The binder covered a patch of strands and adjoining loops, rich in tyrosine and dotted with charged residues, on an intracellular proteinase inhibitor BsuPI domain-containing protein from Paenibacillaceae.

Target sequence: MNLDYEAKVVFIPETGKRGERVTMKVDYENVDPSESDRSVLRISEYGIYDVMKKEGDRSFSWSYSIPWEAPLRTYEIEVYVLDAQGNKGPIQSVRYQVSG

Starting minibinder, 89 residues: NRKNREGMGDEEARLTFLFYMGHMRRYIREYIEKGPFEGGVSRREFVEILEDVLEVISELDFSIFTERERREIREFRRLVERALRRFRQ

The two are predicted to dock like this:
Amino acid sequence: MNLDYEAKVVFIPETGKRGERVTMKVDYENVDPSESDRSVLRISEYGIYDVMKKEGDRSFSWSYSIPWEAPLRTYEIEVYVLDAQGNKGPIQSVRYQVSG
Amino acid sequence: NRKNREGMGDEEARLTFLFYMGHMRRYIREYIEKGPFEGGVSRREFVEILEDVLEVISELDFSIFTERERREIREFRRLVERALRRFRQ
Repeated sequence: MNLDYEAKVVFIPETGKRGERVTMKVDYENVDPSESDRSVLRISEYGIYDVMKKEGDRSFSWSYSIPWEAPLRTYEIEVYVLDAQGNKGPIQSVRYQVSG
Repeated sequence: NRKNREGMGDEEARLTFLFYMGHMRRYIREYIEKGPFEGGVSRREFVEILEDVLEVISELDFSIFTERERREIREFRRLVERALRRFRQ
């Protein structure tokens, strides 16, 4: 299957603080709707692997309450689709800073 | 002030690992309950993730953790090992 696509981050503040809730929305372009069964968000350096909430055929959201234990860092947030057979698409990245 | 600088570095390493362990432990428990389809990675990938966790643990300097934290880390290692035995089959 052809998994050549782009993820567009629709809404996330670029920074946030511990104790706040962050919400990210991702729309995938150039992917067949039958090929975008699920989306996974990962921050593998910190053991974060979440299946995102499906909002539409190619649209997904993720919400996370930043714990007080979170290191003050800029995190690389990775997202990718899975098709119905579990095949993984290319990883797309966005950066997010926990500043306080 | 060598102790102060080592304490700052050690504290960051300790907190970073504890943050990692908290999330990874939750994910592993969720994956065991829900399986590959709901867990978002294949069984093969999950095994690779578990193997990576054991490597991370093997490289830890345990002296930077409290006794309670060391017990928690050892319990976490046992969880990972049990999951490996289950999912490699």

All structures and effects described here were predicted by computation, and none was tested at the bench.

At the start, the binder's first helix lay against target residues Tyr46 to Tyr49, Tyr64 and the loop around Pro67. A binder loop reached target Arg38, and the second helix met target Tyr49 and Lys88. Each mutant carried one swap in the binder and was compared with the baseline, the best design up to that point.

Tyr27Phe altered a first-helix residue that rested on target Tyr49. With this swap, predicted binding improved. Phenylalanine kept the contact, and the backbones of binder Gly39 and Gly40 gained hydrogen bonds to target Tyr80 and Lys88, respectively. The ring apparently sufficed without its hydroxyl, and the mutant became the baseline.

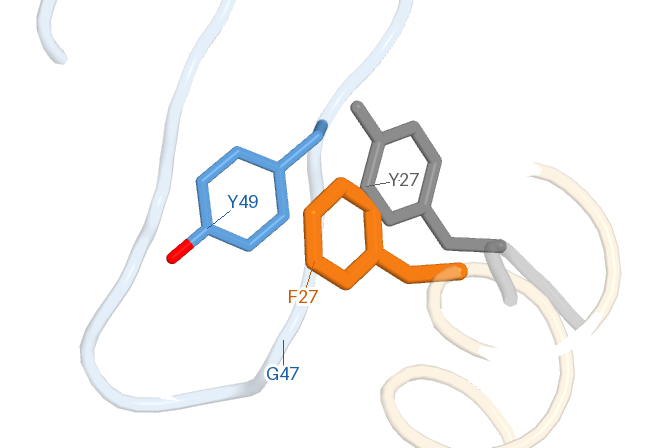
Tyr27Phe, with the old side chain in gray, the new one in orange, and target Gly47 and Tyr49 in blue. Only one of the repeated predictions is pictured each time, with dashes for its possible hydrogen bonds; the description keeps to bonds found in a majority of the models.

His23Lys replaced a first-helix histidine that lay against target Gly47, Ile48 and Tyr64 and hydrogen-bonded to that tyrosine. There was reason to expect far weaker binding. The mutant could not be placed reliably on the target, perhaps because a long, charged side chain was ill suited to a closely packed site.

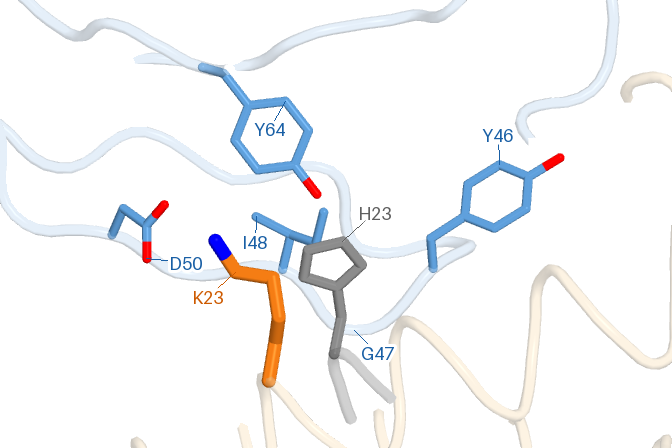
His23Lys beside target Gly47, Ile48 and Tyr64.

Ile49Met changed the second-helix residue that leaned on target Tyr49. What happened to modelled binding was that it went down. Methionine still reached the tyrosine, but contacts from binder Tyr20 to target Glu45 and from binder His23 to target Gly47 were lost. The stiffer, branched isoleucine may have seated the helices better.

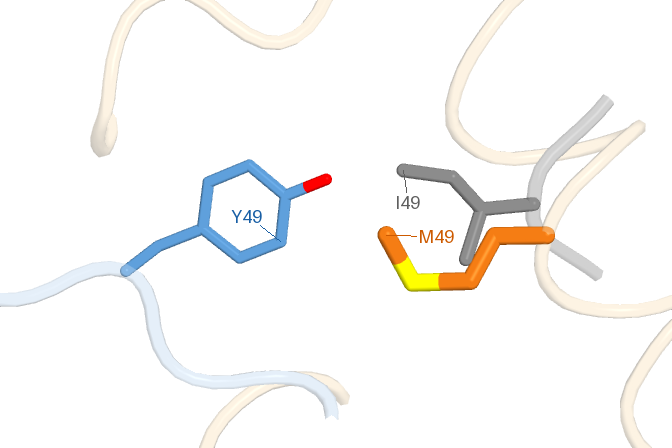
Ile49Met beside target Tyr49.

His23Asn exchanged the histidine that touched target Gly47, Ile48 and Tyr64 for a small amide. In the predictions, this seemed to help binding. Asparagine kept the packing against Gly47 and Ile48 and the hydrogen bond to Tyr64, and added a bond to the backbone of target Tyr46. A compact group able to satisfy both partners probably explained the gain, and the swap was carried forward.

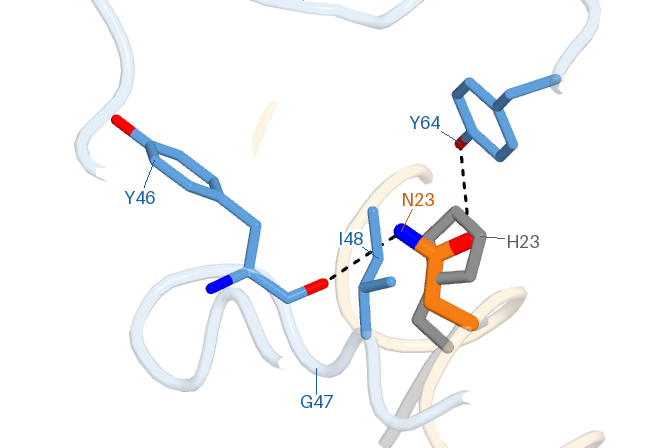
His23Asn among target Tyr46, Gly47, Ile48 and Tyr64.

Lys3Leu lay in the binder's N-terminal loop, where lysine had no lasting contact with the target. This mutant was predicted to engage the target more strongly than the baseline did. Leucine only grazed target Glu45 and Arg73, but binder Arg5 settled against Arg73, and the backbone of binder Glu38 bonded to target Arg38. The benefit may therefore have been indirect, and the swap joined the baseline.

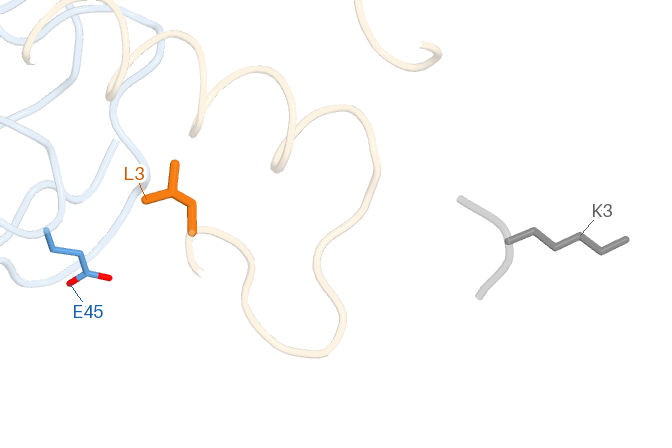
Lys3Leu near target Glu45, with the old binder overlaid on the new pose.

Phe37Arg affected the loop between the helices, where phenylalanine touched target Gln85 and made a backbone hydrogen bond to target Arg38. The swap left computed binding about unchanged and was not kept. The binder shifted, and arginine merely brushed Arg38. New contacts from binder Glu12 and Thr16 to target Arg73 may have offset the losses.

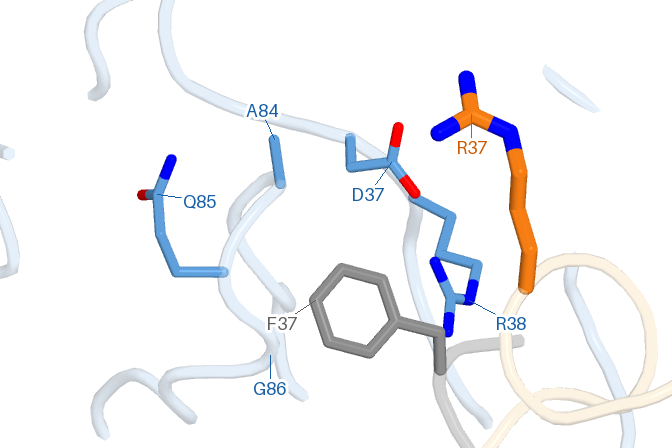
Phe37Arg near target Arg38 and Gln85.

Phe37Tyr added a hydroxyl to the same residue, which contacted target Arg38 and Gln85. Here, predicted binding suffered. Tyrosine kept the backbone bond, packed against Arg38 and hydrogen-bonded to target Asp37, while binder Gly40 lost its bond to target Lys88. The local gains possibly came at the expense of the rest of the loop.

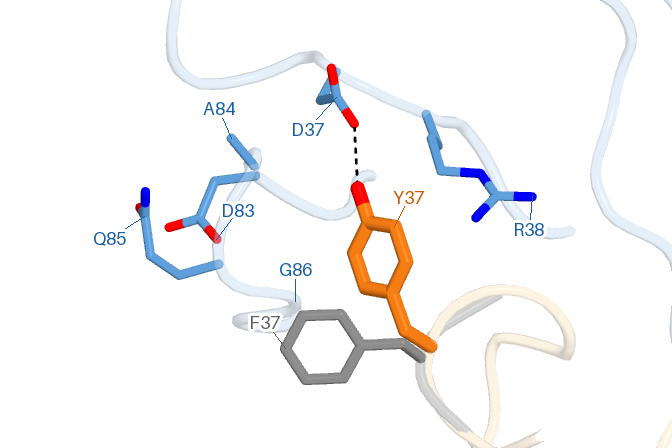
Phe37Tyr near target Asp37, Arg38 and Gln85.

Phe27Gln put an amide in place of the ring lying on target Tyr49. The modelling gave reason to expect weaker binding. Glutamine still touched Tyr49, but the bond from binder Gly40 to target Lys88 disappeared. A flexible polar chain was probably a poorer partner for the tyrosine than a flat ring.

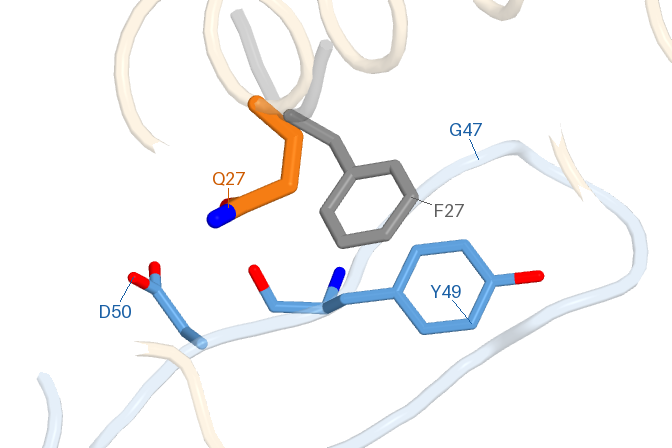
Phe27Gln beside target Gly47, Tyr49 and Asp50.

Thr16Trp enlarged a first-helix residue that sat against target Pro71. The computed result was that binding went down. Tryptophan instead contacted target Tyr46 and hydrogen-bonded to the backbone of target Glu45. Its bulk may have unsettled other contacts, since binder Arg5 no longer packed against target Arg73 and binder Gly40 lost its bond to target Lys88.

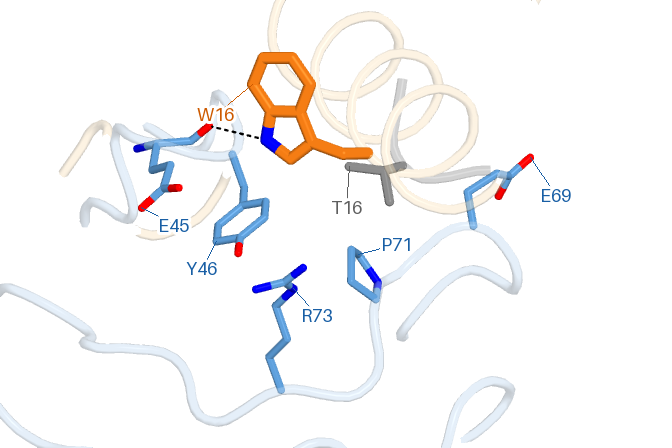
Thr16Trp among target Glu45, Tyr46 and Pro71.

Leu3Gly removed the side chain that grazed target Glu45 and Arg73. This swap seemed to hurt predicted binding. Glycine made no persistent contact, and the interactions that had arrived with leucine, including those of binder Arg5 and Glu38, were lost. This reversal suggested that leucine helped to position the N-terminal loop.

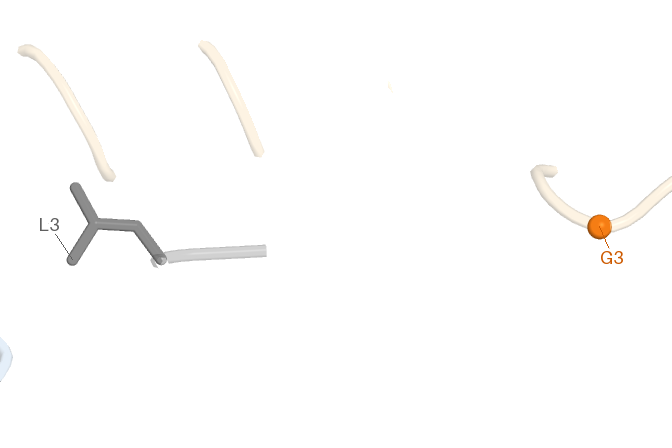
Leu3Gly, with the old binder overlaid on the new pose and no target residue near enough to draw.

Ile49Trp placed a large ring where isoleucine met target Tyr49. The mutant was predicted to engage the target far less strongly than the baseline did. No dependable bound arrangement emerged. Together with the methionine result, this suggested a site suited to a compact, branched side chain.

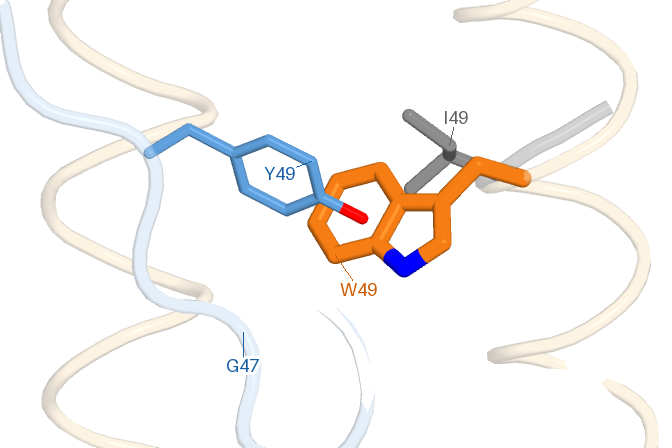
Ile49Trp overlaid on the earlier design's pose, beside target Gly47 and Tyr49.

Arg26Asn shortened a first-helix residue in slight contact with target Asp50 and Tyr64. It left expected binding essentially unchanged and was not adopted. Asparagine had no stable target partner, so the arginine had probably contributed little. A few contacts elsewhere also vanished, including the bond from binder Gly40 to target Lys88, whose loss alone was thus unlikely to explain earlier declines.

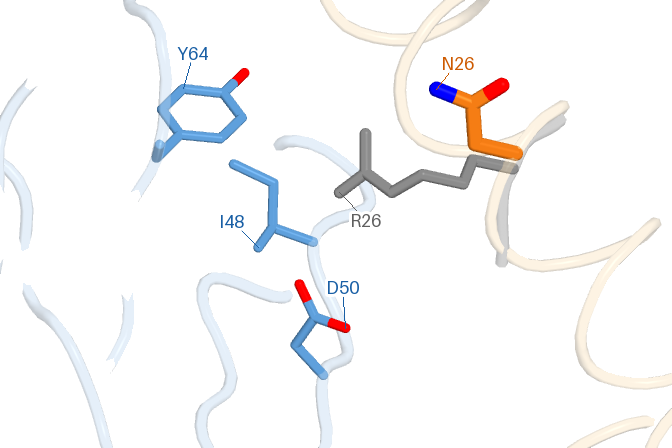
Arg26Asn near target Ile48, Asp50 and Tyr64.

Phe27His exchanged the ring on target Tyr49 for a smaller, more polar one. As for modelled binding, it was largely unaffected. Histidine maintained the packing, and binder Arg2 gained a hydrogen bond to the backbone of target Glu45. Either ring appeared to serve, and phenylalanine stayed in the baseline.

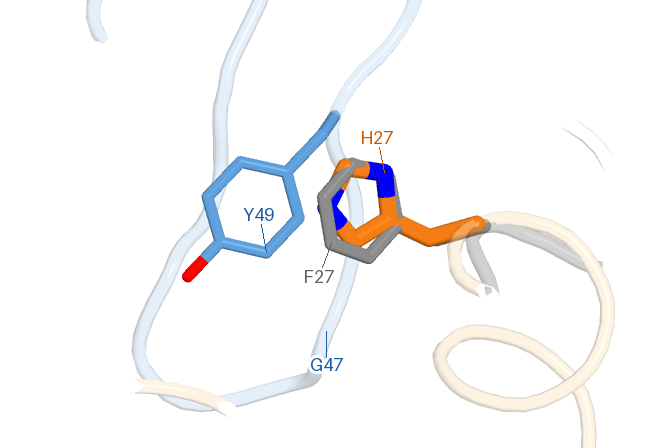
Phe27His beside target Gly47 and Tyr49.

Met8Tyr altered an N-terminal loop residue that lightly touched target Arg73. There were grounds to expect weaker binding. Tyrosine found no steady partner, and despite gains along the first helix, packing was lost between binder Arg5 and target Arg73 and between binder Leu15 and target Glu69. The rigid ring may have rearranged the loop.

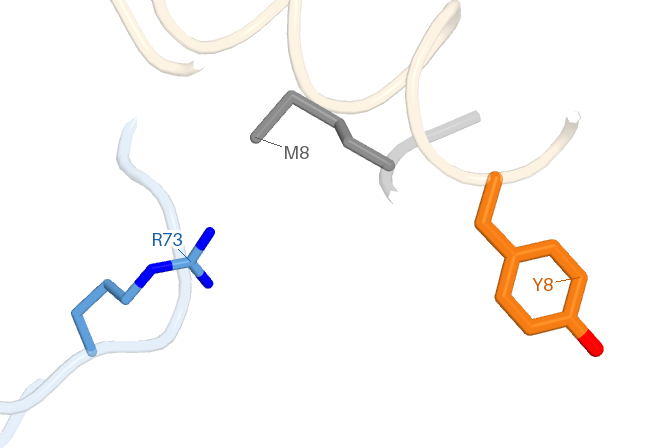
Met8Tyr near target Arg73.

Phe37Gln introduced an amide at the loop position that contacted target Arg38 and Gln85. What the predictions showed was that binding roughly stayed put, and the baseline stood. Glutamine only skimmed Arg38 as the binder moved. Binder Thr16 traded target Pro71 for Tyr46 and Arg73, which may have compensated.

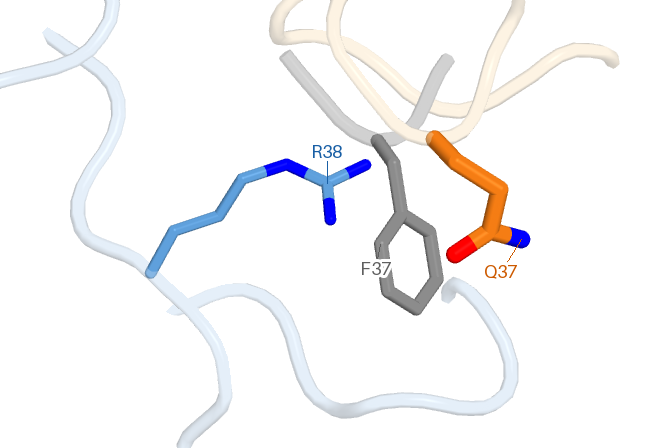
Phe37Gln near target Arg38, with the old binder overlaid on the new pose.

Glu38Asp shortened a loop residue that touched target Val51 and bonded through its backbone to target Arg38. The swap seemed not to matter for predicted binding and was not retained. Aspartate kept the backbone bond and added packing and a salt bridge with Arg38, but gave up Val51. The gain and loss plausibly cancelled.

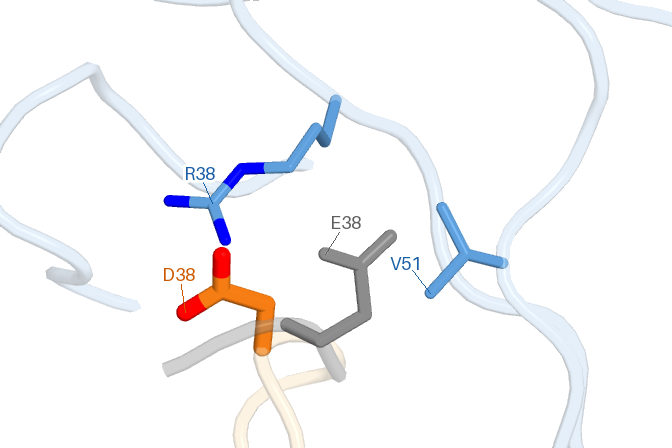
Glu38Asp beside target Arg38 and Val51.

Phe37Lys put a positive charge where phenylalanine met target Arg38 and Gln85. This mutant was computed to engage the target about as strongly as the baseline did, and was not kept. Lysine made only glancing contact with Arg38 and the binder shifted again. The backbone of binder Pro36 now bonded to Arg38, perhaps standing in for the lost bond.

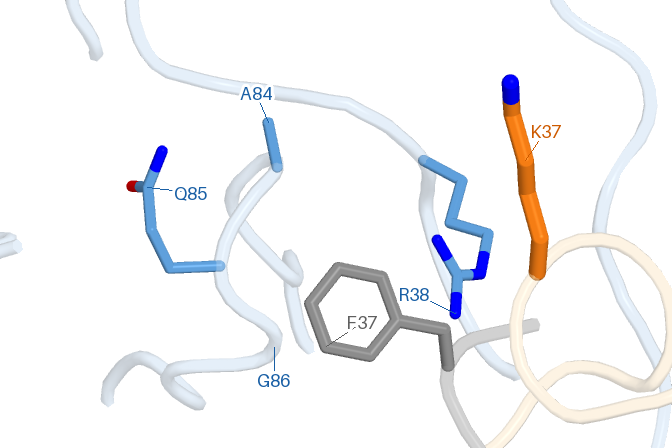
Phe37Lys near target Arg38 and Gln85.

The best design overall combined Lys3Leu, His23Asn and Tyr27Phe, and its predicted binding was far better than that of the start.

Final sequence: NRLNREGMGDEEARLTFLFYMGNMRRFIREYIEKGPFEGGVSRREFVEILEDVLEVISELDFSIFTERERREIREFRRLVERALRRFRQ

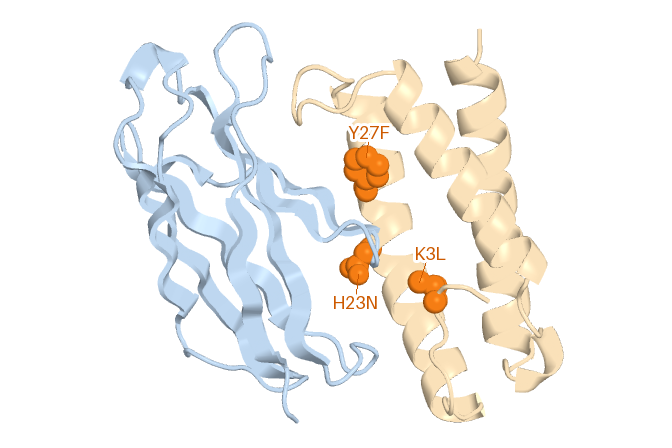
The final complex, with the target in pale blue, the binder in pale orange and the side chains that differ from the start as orange spheres.

In the confidently modelled final interface, the first helix supplied most of the packing. Binder Phe19 nestled among target Tyr46, Pro67, Glu69, Ala70, Pro71 and Tyr75, with binder Tyr20 also on Tyr46. Binder Glu12 and Glu45 formed salt bridges with target Arg73 and Lys88, respectively. None of these binder residues was varied, so their importance was inferred from contacts alone.

Among the binder positions varied, the predictions favored a small neutral amide at 23, bridging target Tyr64 and the Tyr46 backbone. Against target Tyr49 they favored phenylalanine or histidine at 27 and isoleucine at 49, and in the N-terminal loop they preferred leucine at 3 to lysine or glycine. Position 26 tolerated asparagine and 38 aspartate, while 37 accepted flexible polar side chains with a shift in pose. The predictions weighed against glutamine at 27, tryptophan at 16, tyrosine at 8 or 37 and methionine at 49, and most heavily against lysine at 23 and tryptophan at 49.